# Mutating a minibinder against a DUF982 protein

The binder covers a mostly helical surface of a DUF982 domain-containing protein from the Rhizobium/Agrobacterium group. Leucines, valines and a histidine lie there among charged and polar side chains, with loops at the edges. Our 94-residue minibinder meets this surface with its second and third helices.

Target: MSVVVTTSASWRAPVLIRIGFGSSEAVRSPSEALDYLVERWPREVGDHHKIALHKCLVATTGAIPVEVAREAFISAAIEAYVLA

Starting binder: KKKKKKKKKKKKKKKKLKKKYKYLKKAIKKIKKNNGPSKEVLKEAVEMAAEIFDEMIEEGEDEDDAEDVISIEDWMEVVKGIVDLLKAYRKSQQ

Predicted complex (target, then binder):
């Protein structure tokens, strides 16, 4: 799958998150999730945050299904109280 | 003495992990400066970062020798570098 590493393989359904007082934001892929996880995530690094970083990173190579990364991202979002 | 031998073997393993981390960090910086990422280089960088993470978890949060410990913050800095490369690669494909 020569394209999977470089394309945003999208989740079947977005994950809605809200960071701070802004509106909800739709996260549609492991690549988009990485932007939030490294740049905009709450300061405390929890266990699910680490797992989400790892799974989303690996999913960008196609080594795991993107839906596995989605589950990890949801768990991190619950942990961080950002799941909308 | 048996306990000391085990500790020395564990310390050597941590040093190898630290070298792998330093190598990856330097490689990411070099790629950013020179040619930008290729697909193969990105895959290798991601795989090495994942290996480092797995080995960090396997070693646990043992504080026997802080000199050889890679913090989660250190690893996240490498991951941020890889995310920047992924963004650059996607942009080059347009």
């Amino acid at each position: 799958m020569s394209v999977v590493v470089t394309t945003s393989a999208s989740w079947r359904a977005p994950v809605l998150i809200r960071i701070g007082f802004g509106s909800s934001e739709a996260v549609r892929s492991p690549s988009e999730a990485l932007d939030y996880l490294v740049e905009r995530w709450p300061r405390e690094v929890g266990d699910h945050h680490k797992i989400a970083l790892h799974k989303c990173l690996v999913a960008t190579t196609g080594a795991i299904p993107v839906e596995v990364a989605r589950e990890a991202f949801i768990s991190a979002a619950i942990e961080a109280y950002v799941l909308a | 003495k048996k306990k000391k031998k085990k500790k020395k073997k564990k310390k050597k393993k941590k040093k190898k992990l630290k070298k792998k981390y330093k190598y990856l960090k330097k490689a990411i910086k070099k790629i950013k400066k020179n040619n930008g990422p290729s697909k193969e280089v990105l895959k290798e960088a991601v795989e090495m970062a994942a290996e480092i993470f797995d080995e960090m978890i396997e070693e646990g949060e043992d504080e026997d020798d802080a000199e050889d410990v890679i913090s989660i913050e250190d690893w996240m800095e490498v991951v941020k570098g890889i995310v920047d490369l992924l963004k650059a690669y996607r942009k080059s494909q347009q």

All structures and binding changes here are a computer model's predictions, not experimental observations. Each design is made from and compared with the parent, the best design so far. Mutations are always in the binder, and target residues are marked as such.

1. On helix 2, K43 rests against target T61 and F53 against target K50 and H54, while M76 on helix 3 meets target L53. If the parent acquires K43->L/F53->H/M76->R, which way does predicted binding move? Downward. H53 gains hydrogen bonds, L43 adds target V3, and R76 shifts to target H49. The new contacts evidently don't compensate, but no single mutation can be blamed.

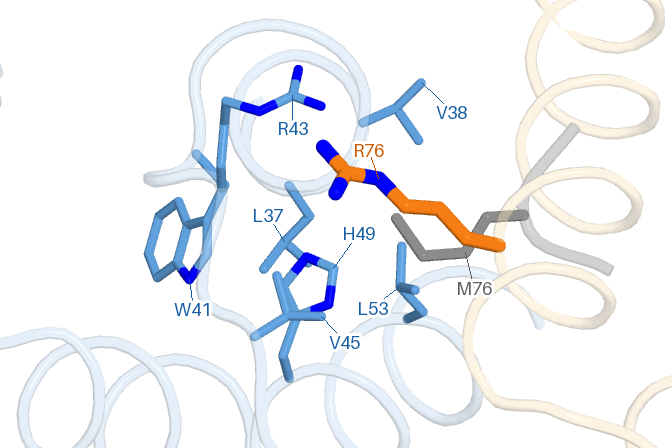
M76->R near target V38, H49 and L53, with the old side chain in gray, the new one in orange and target residues in blue. Dashes in these pictures mark polar contacts in a single prediction; some don't hold up in repeat predictions, and the text doesn't count them.

2. A50 grazes target H54 and V58, F53 lies against target K50 and H54, and Y89 has no lasting contact. Does A50->S/F53->H/Y89->W enhance predicted affinity? No, it diminishes it. S50 hydrogen-bonds to target H54 and W89 reaches target T7, but H53 loses target K50. Both designs so far share F53->H, making it a suspect.

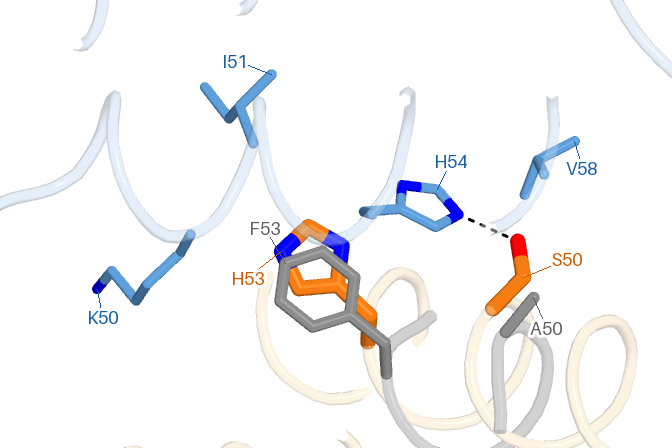
F53->H and A50->S beside target K50, I51, H54 and V58.

3. K39, on helix 2, touches V5 in a target loop. Is K39->P likely to hurt the interaction? No, it probably stays the same. Proline touches target V3 instead, seemingly trading one peripheral contact for another. The parent stays.

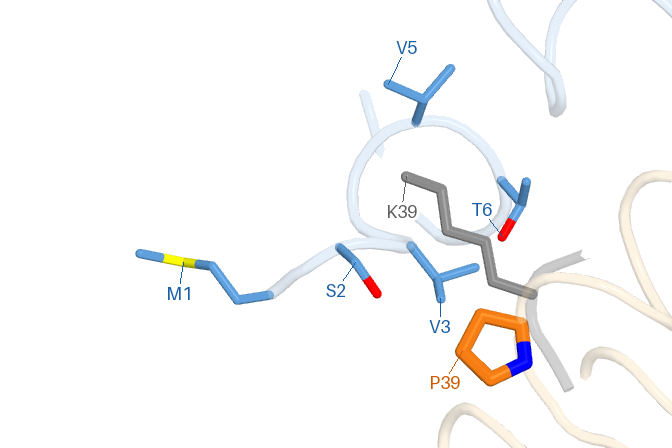
K39->P near target V3, V5 and T6.

4. I72, on helix 3, sits against target V45 and K50, while I57 and the loop residue D62 make no steady contact. What does I57->M/D62->N/I72->D do to binding strength? The prediction is an increase, and this becomes the parent. D72 forms a salt bridge with target K50, which M57 brushes, and N62 stays unengaged. Pairing the lysine's charge is the likeliest gain, though the mutations aren't separated.

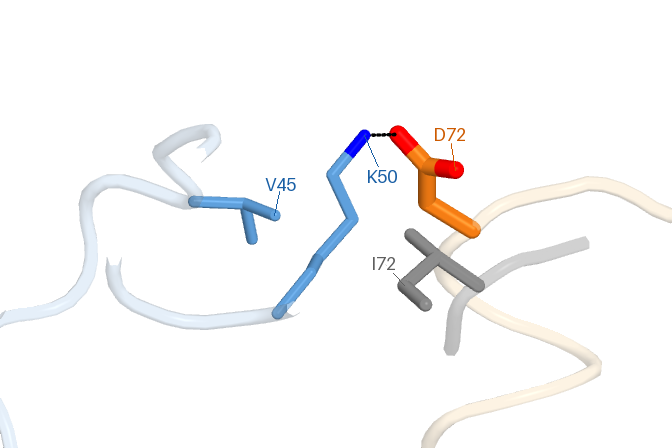
I72->D beside target V45 and K50.

5. V46 nestles against target L57 and T61, D72 pairs with target K50, and V83 meets target L34 and V38. Would V46->A/D72->N/V83->I be a stronger or weaker candidate? Much weaker, the model says. A46 no longer reaches target T61, N72 swaps the salt bridge for a hydrogen bond, and I83 keeps valine's partners. Lost packing and lost charge could both contribute.

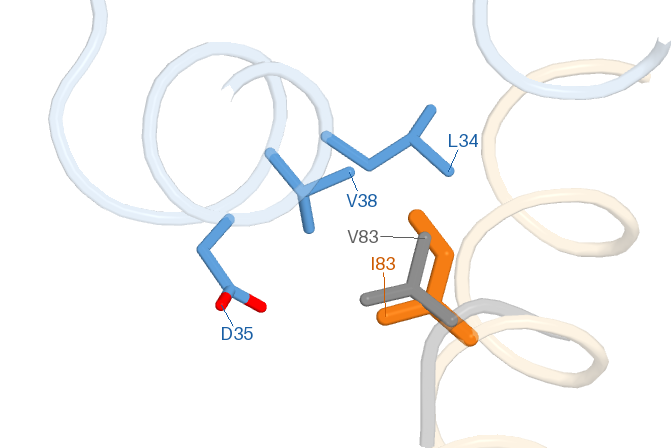
V83->I beside target L34, D35 and V38.

6. F53 now lies across target K50, I51 and H54. Where does F53->H alone send predicted binding? Down. Histidine loses target I51, and the binder's W75 loses target L53 and H54. The larger, more hydrophobic phenyl ring probably covers this patch better and helps seat the tryptophan.

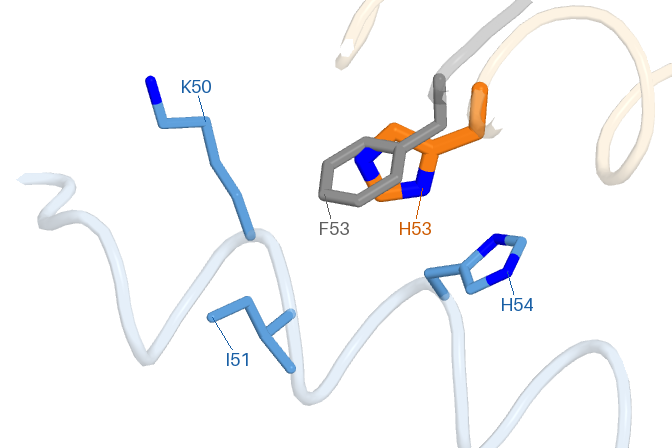
F53->H beside target K50, I51 and H54.

7. K43 leans on target T61. Does K43->R improve predicted affinity? No, it is comparable. Arginine keeps the contact and adds a hydrogen bond to that threonine's backbone. At the rim, where water competes for such bonds, one more may be worth little.

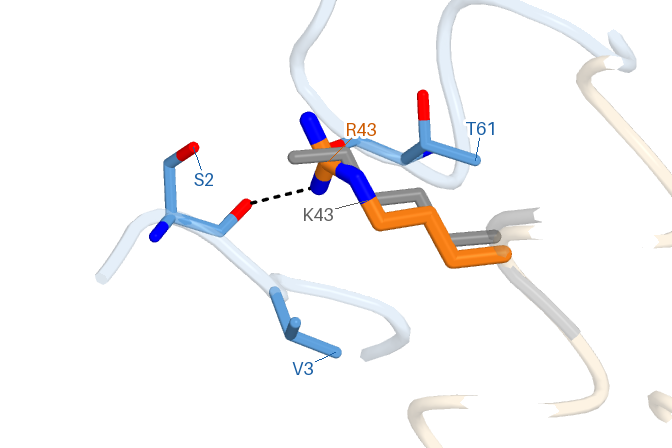
K43->R near target S2, V3 and T61.

8. F53 covers target K50, I51 and H54, D54 skims target H54, and K80 touches target V38. Should we expect F53->Y/D54->E/K80->R to hurt? No, the modelled interaction stays about level. Y53 loses target I51, E54 hydrogen-bonds to target H54, and R80 keeps target V38. These conservative swaps may each be tolerated, or small gains and losses may cancel.

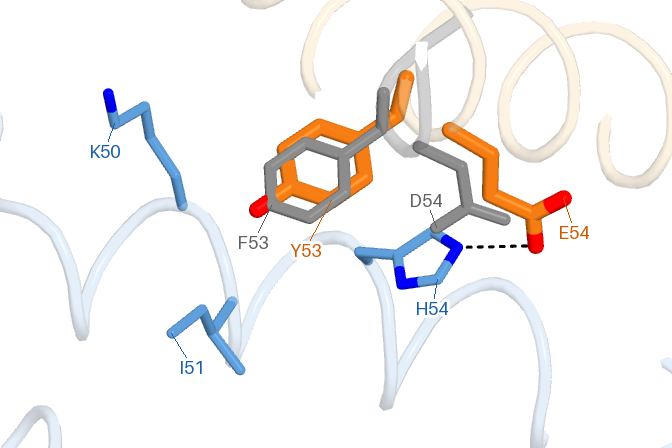
F53->Y and D54->E beside target K50, I51 and H54.

9. N34 sits in a binder loop with no regular target partner. How does N34->S affect binding strength? It is predicted to be essentially unaffected. Serine finds no partner either, as we might expect away from the interface.

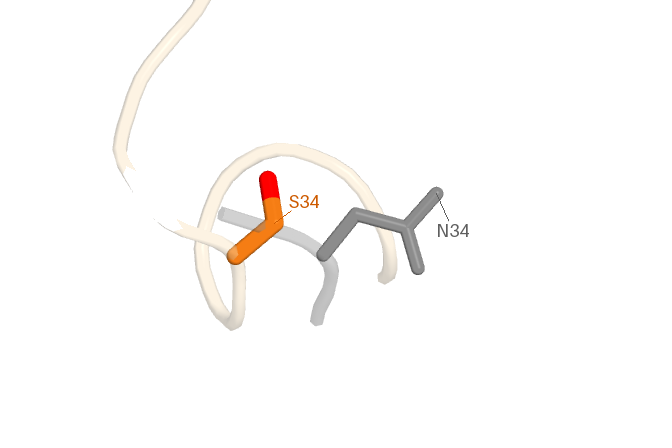
N34->S, with no target residue near enough to draw.

10. K43 contacts target T61, D54 is just within reach of target H54, and D72 pairs with target K50. Is K43->S/D54->E/D72->K a stronger or weaker candidate? Far weaker, by prediction. S43 loses contact, E54 leans on target H54, and W75 loses target L53 and H54. K72 puts a positive charge beside target K50, and that repulsion is the likeliest culprit.

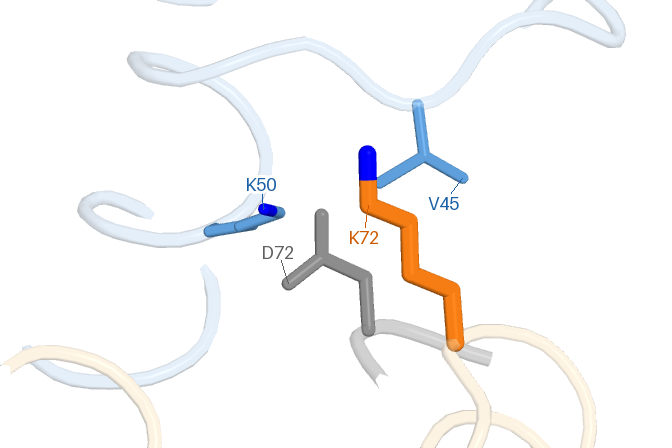
D72->K beside target V45 and K50.

11. K87, on helix 3, forms a salt bridge with target E39. With K87->Y, which way does predicted binding go? Sharply down. Tyrosine hydrogen-bonds to target D35, but W75 loses target H54 and V83 loses target V38. A flexible cation probably suits this acidic patch better than a bulky neutral ring, which may also shift the helix.

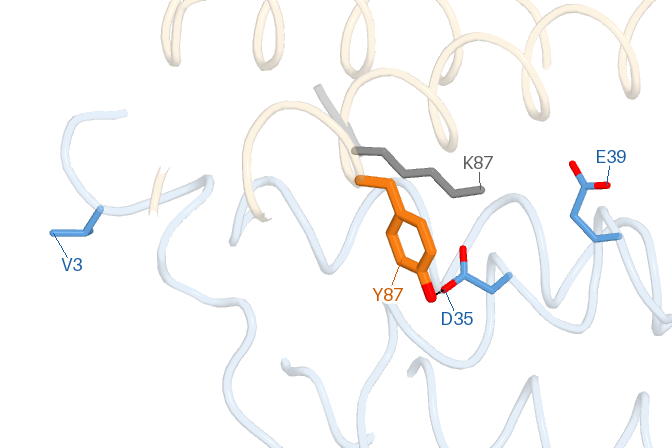
K87->Y near target D35 and E39.

12. V46 meets target L57 and T61, W75 spans target K50, L53 and H54, and K80 touches target V38. Does V46->T/W75->F/K80->Y raise predicted affinity? No, it lowers it greatly. T46 keeps only target L57, Y80 stays on target V38, and F75 just grazes target K50. Shrinking the central tryptophan probably costs most, although it isn't tested alone.

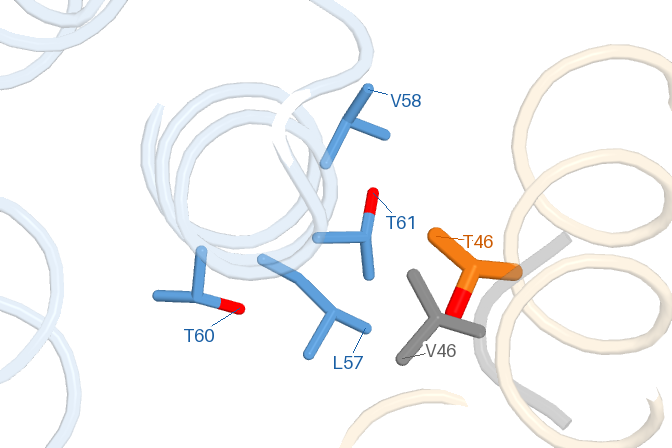
V46->T beside target L57, V58, T60 and T61.

13. D84 lies close to target E39, another negative charge. Is D84->P likely to harm binding? No, the prediction hardly changes. The like-charge pairing disappears and proline makes no steady contact. Any relief may be offset by proline's poor fit in a helix, or the repulsion may have been mild. The parent keeps D84.

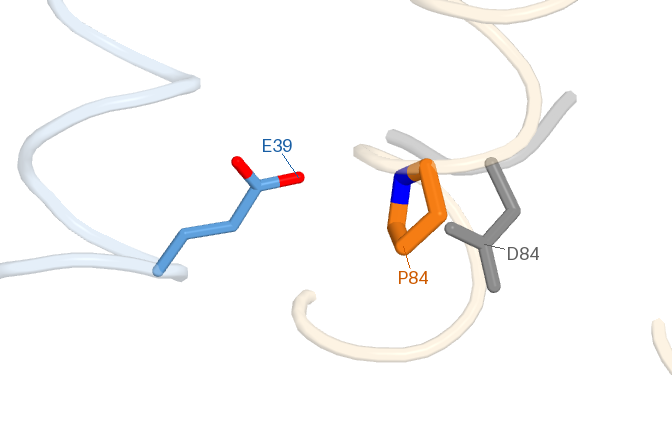
D84->P near target E39.

14. L86, on helix 3, only brushes target L34, L57 and T60. What is the impact of L86->Q? Predicted binding strength increases, giving a new parent. Glutamine hydrogen-bonds to target T60, and apparently suits that hydroxyl better than a loosely fitting leucine. The gain comes despite K87 losing its bridge to target E39 and R90 its hydrogen bond to target S31.

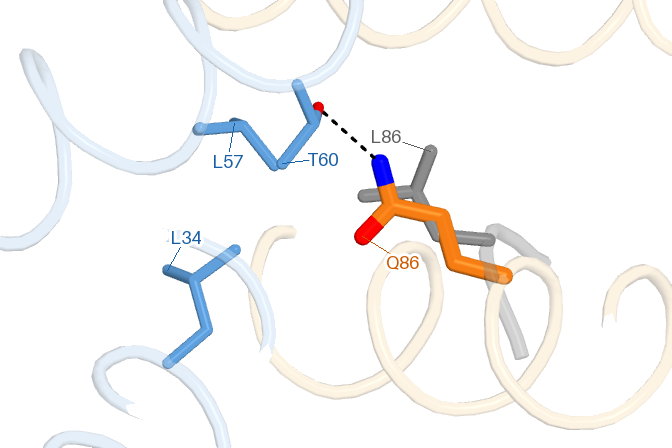
L86->Q beside target L34, L57 and T60.

15. F53 covers target K50, I51 and H54, E73 skims target V45, and V83 meets target L34 and V38. Would F53->K/E73->L/V83->I be stronger or weaker? Far weaker, it seems, as the model cannot place the binder reliably. There are no trustworthy contacts to read. Replacing the ring with a cation near target K50 is a plausible cause, but V83->I also appeared in an earlier steep drop.

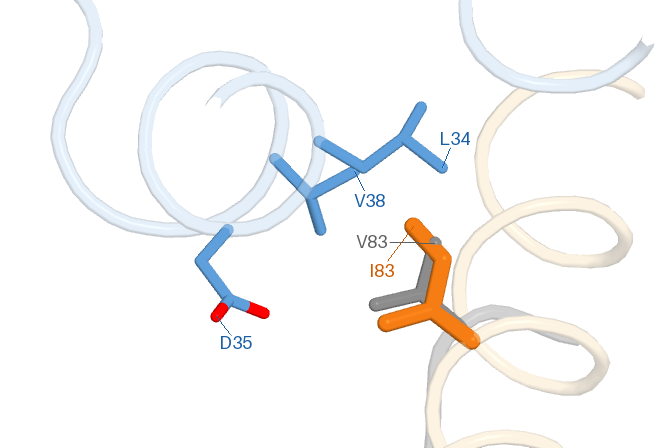
V83->I near target L34, D35 and V38.

16. V46 rests against target L57 and T61, M57 brushes target K50, and Q86 hydrogen-bonds to target T60. Given V46->L/M57->K/Q86->P, where does predicted binding head? Steeply downward, and how the binder sits becomes uncertain. Proline cannot make glutamine's hydrogen bond and may kink helix 3, while the other mutations could add crowding or repulsion. These remain guesses.

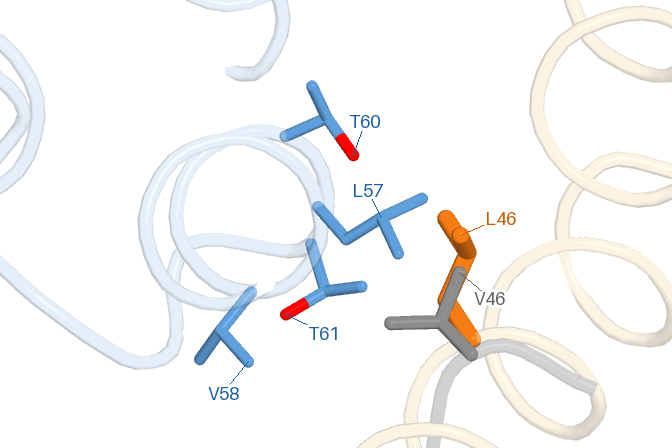
V46->L near target L57, V58, T60 and T61.

17. K39 and E40 have no steady target partners in this parent, and R90 lightly touches target S31 and D35. Does K39->R/E40->I/R90->D enhance predicted affinity? No, it falls. None of the new side chains holds a contact, so the structure explains little. Reversing the charge near acidic target D35 may be unfavorable.

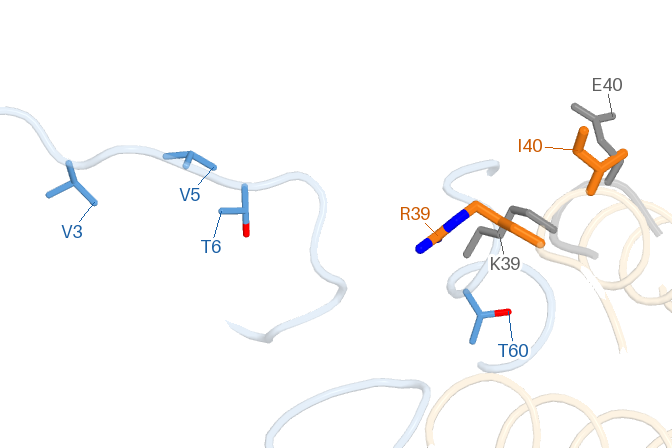
K39->R and E40->I near target V3, V5, T6 and T60.

18. K43 still lies against target T61. Is K43->L alone likely to hurt? Yes, the modelled interaction weakens. Leucine keeps target T61 and adds target V5, while V79 loses target L57. Since arginine was tolerated, this rim position may prefer a long, charged side chain, though the contacts don't settle it.

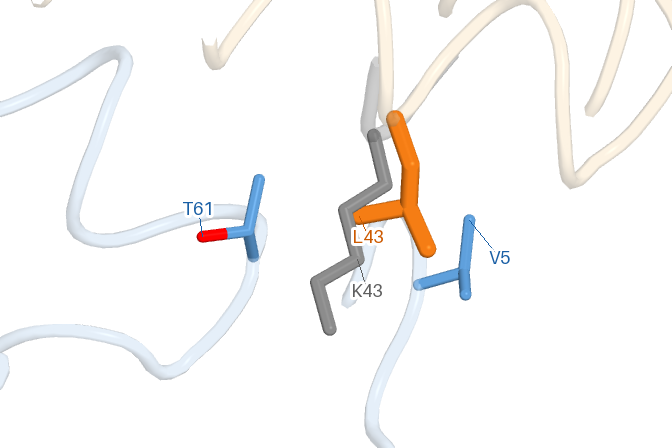
K43->L beside target V5 and T61.

19. K39 has no lasting contact, A50 grazes target H54 and V58, and M76 lies against target V45, H49 and L53. How does K39->P/A50->S/M76->R affect binding strength? It is predicted to increase, and the mutations are kept. P39 brushes target V5, S50 hydrogen-bonds to target H54, and R76 bonds to the backbone of target V38 while touching target L53. W75 gains a hydrogen bond to the backbone of target K50. These bonds probably help, but no one mutation can claim the credit. A50->S and M76->R each appeared earlier in a losing design, both times alongside F53->H, which may have masked a benefit.

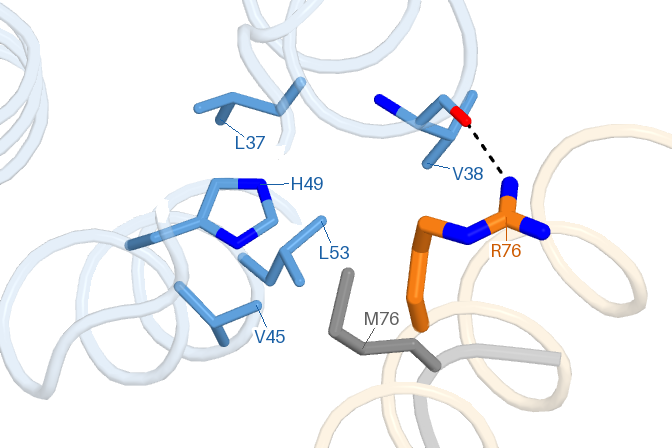
M76->R beside target V38, V45, H49 and L53.

Design 19 is the best overall, with a confidently modelled interface and much better predicted binding than the start. It carries K39->P/A50->S/I57->M/D62->N/I72->D/M76->R/L86->Q.

Final binder: KKKKKKKKKKKKKKKKLKKKYKYLKKAIKKIKKNNGPSPEVLKEAVEMASEIFDEMMEEGENEDDAEDVISDEDWREVVKGIVDLQKAYRKSQQ

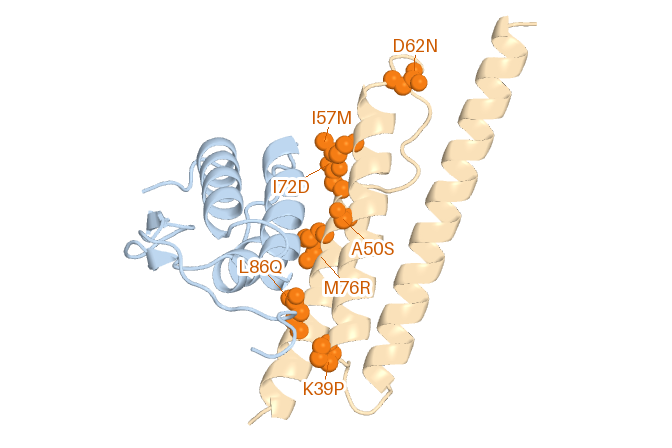
The final complex, with the target in pale blue, the binder in pale orange and side chains that differ from the start as orange spheres.

So what does this target want? The predictions favor a hydrophobic center along the target helix running from K50 to T61. The binder's F53 and W75 supply large rings around target K50 and H54, while V46, V79 and I82 gather around target L57, and V83 meets target L34. Tyrosine looks tolerable at binder position 53, but histidine does not. Every design that changes V46, W75 or V83 fares much worse, though always with other mutations present.

Around that center, the predictions favor matched polar partners: an acid at binder position 72 for target K50, glutamine at 86 for target T60, and lysines at 80 and 87, which end up paired with target E39 and D35. Serine at 50 and arginine at 76 add hydrogen bonds to target H54 and the backbone of target V38, with support only as part of a combination. Binder position 43 does better with lysine or arginine than with leucine.

The changes to avoid, on this computed evidence, are shrinking the central rings, placing positive charge beside target K50, and replacing the binder's K87 with tyrosine. An extra hydrogen bond or greasy contact is no guarantee of a gain, especially when the packing around it slips.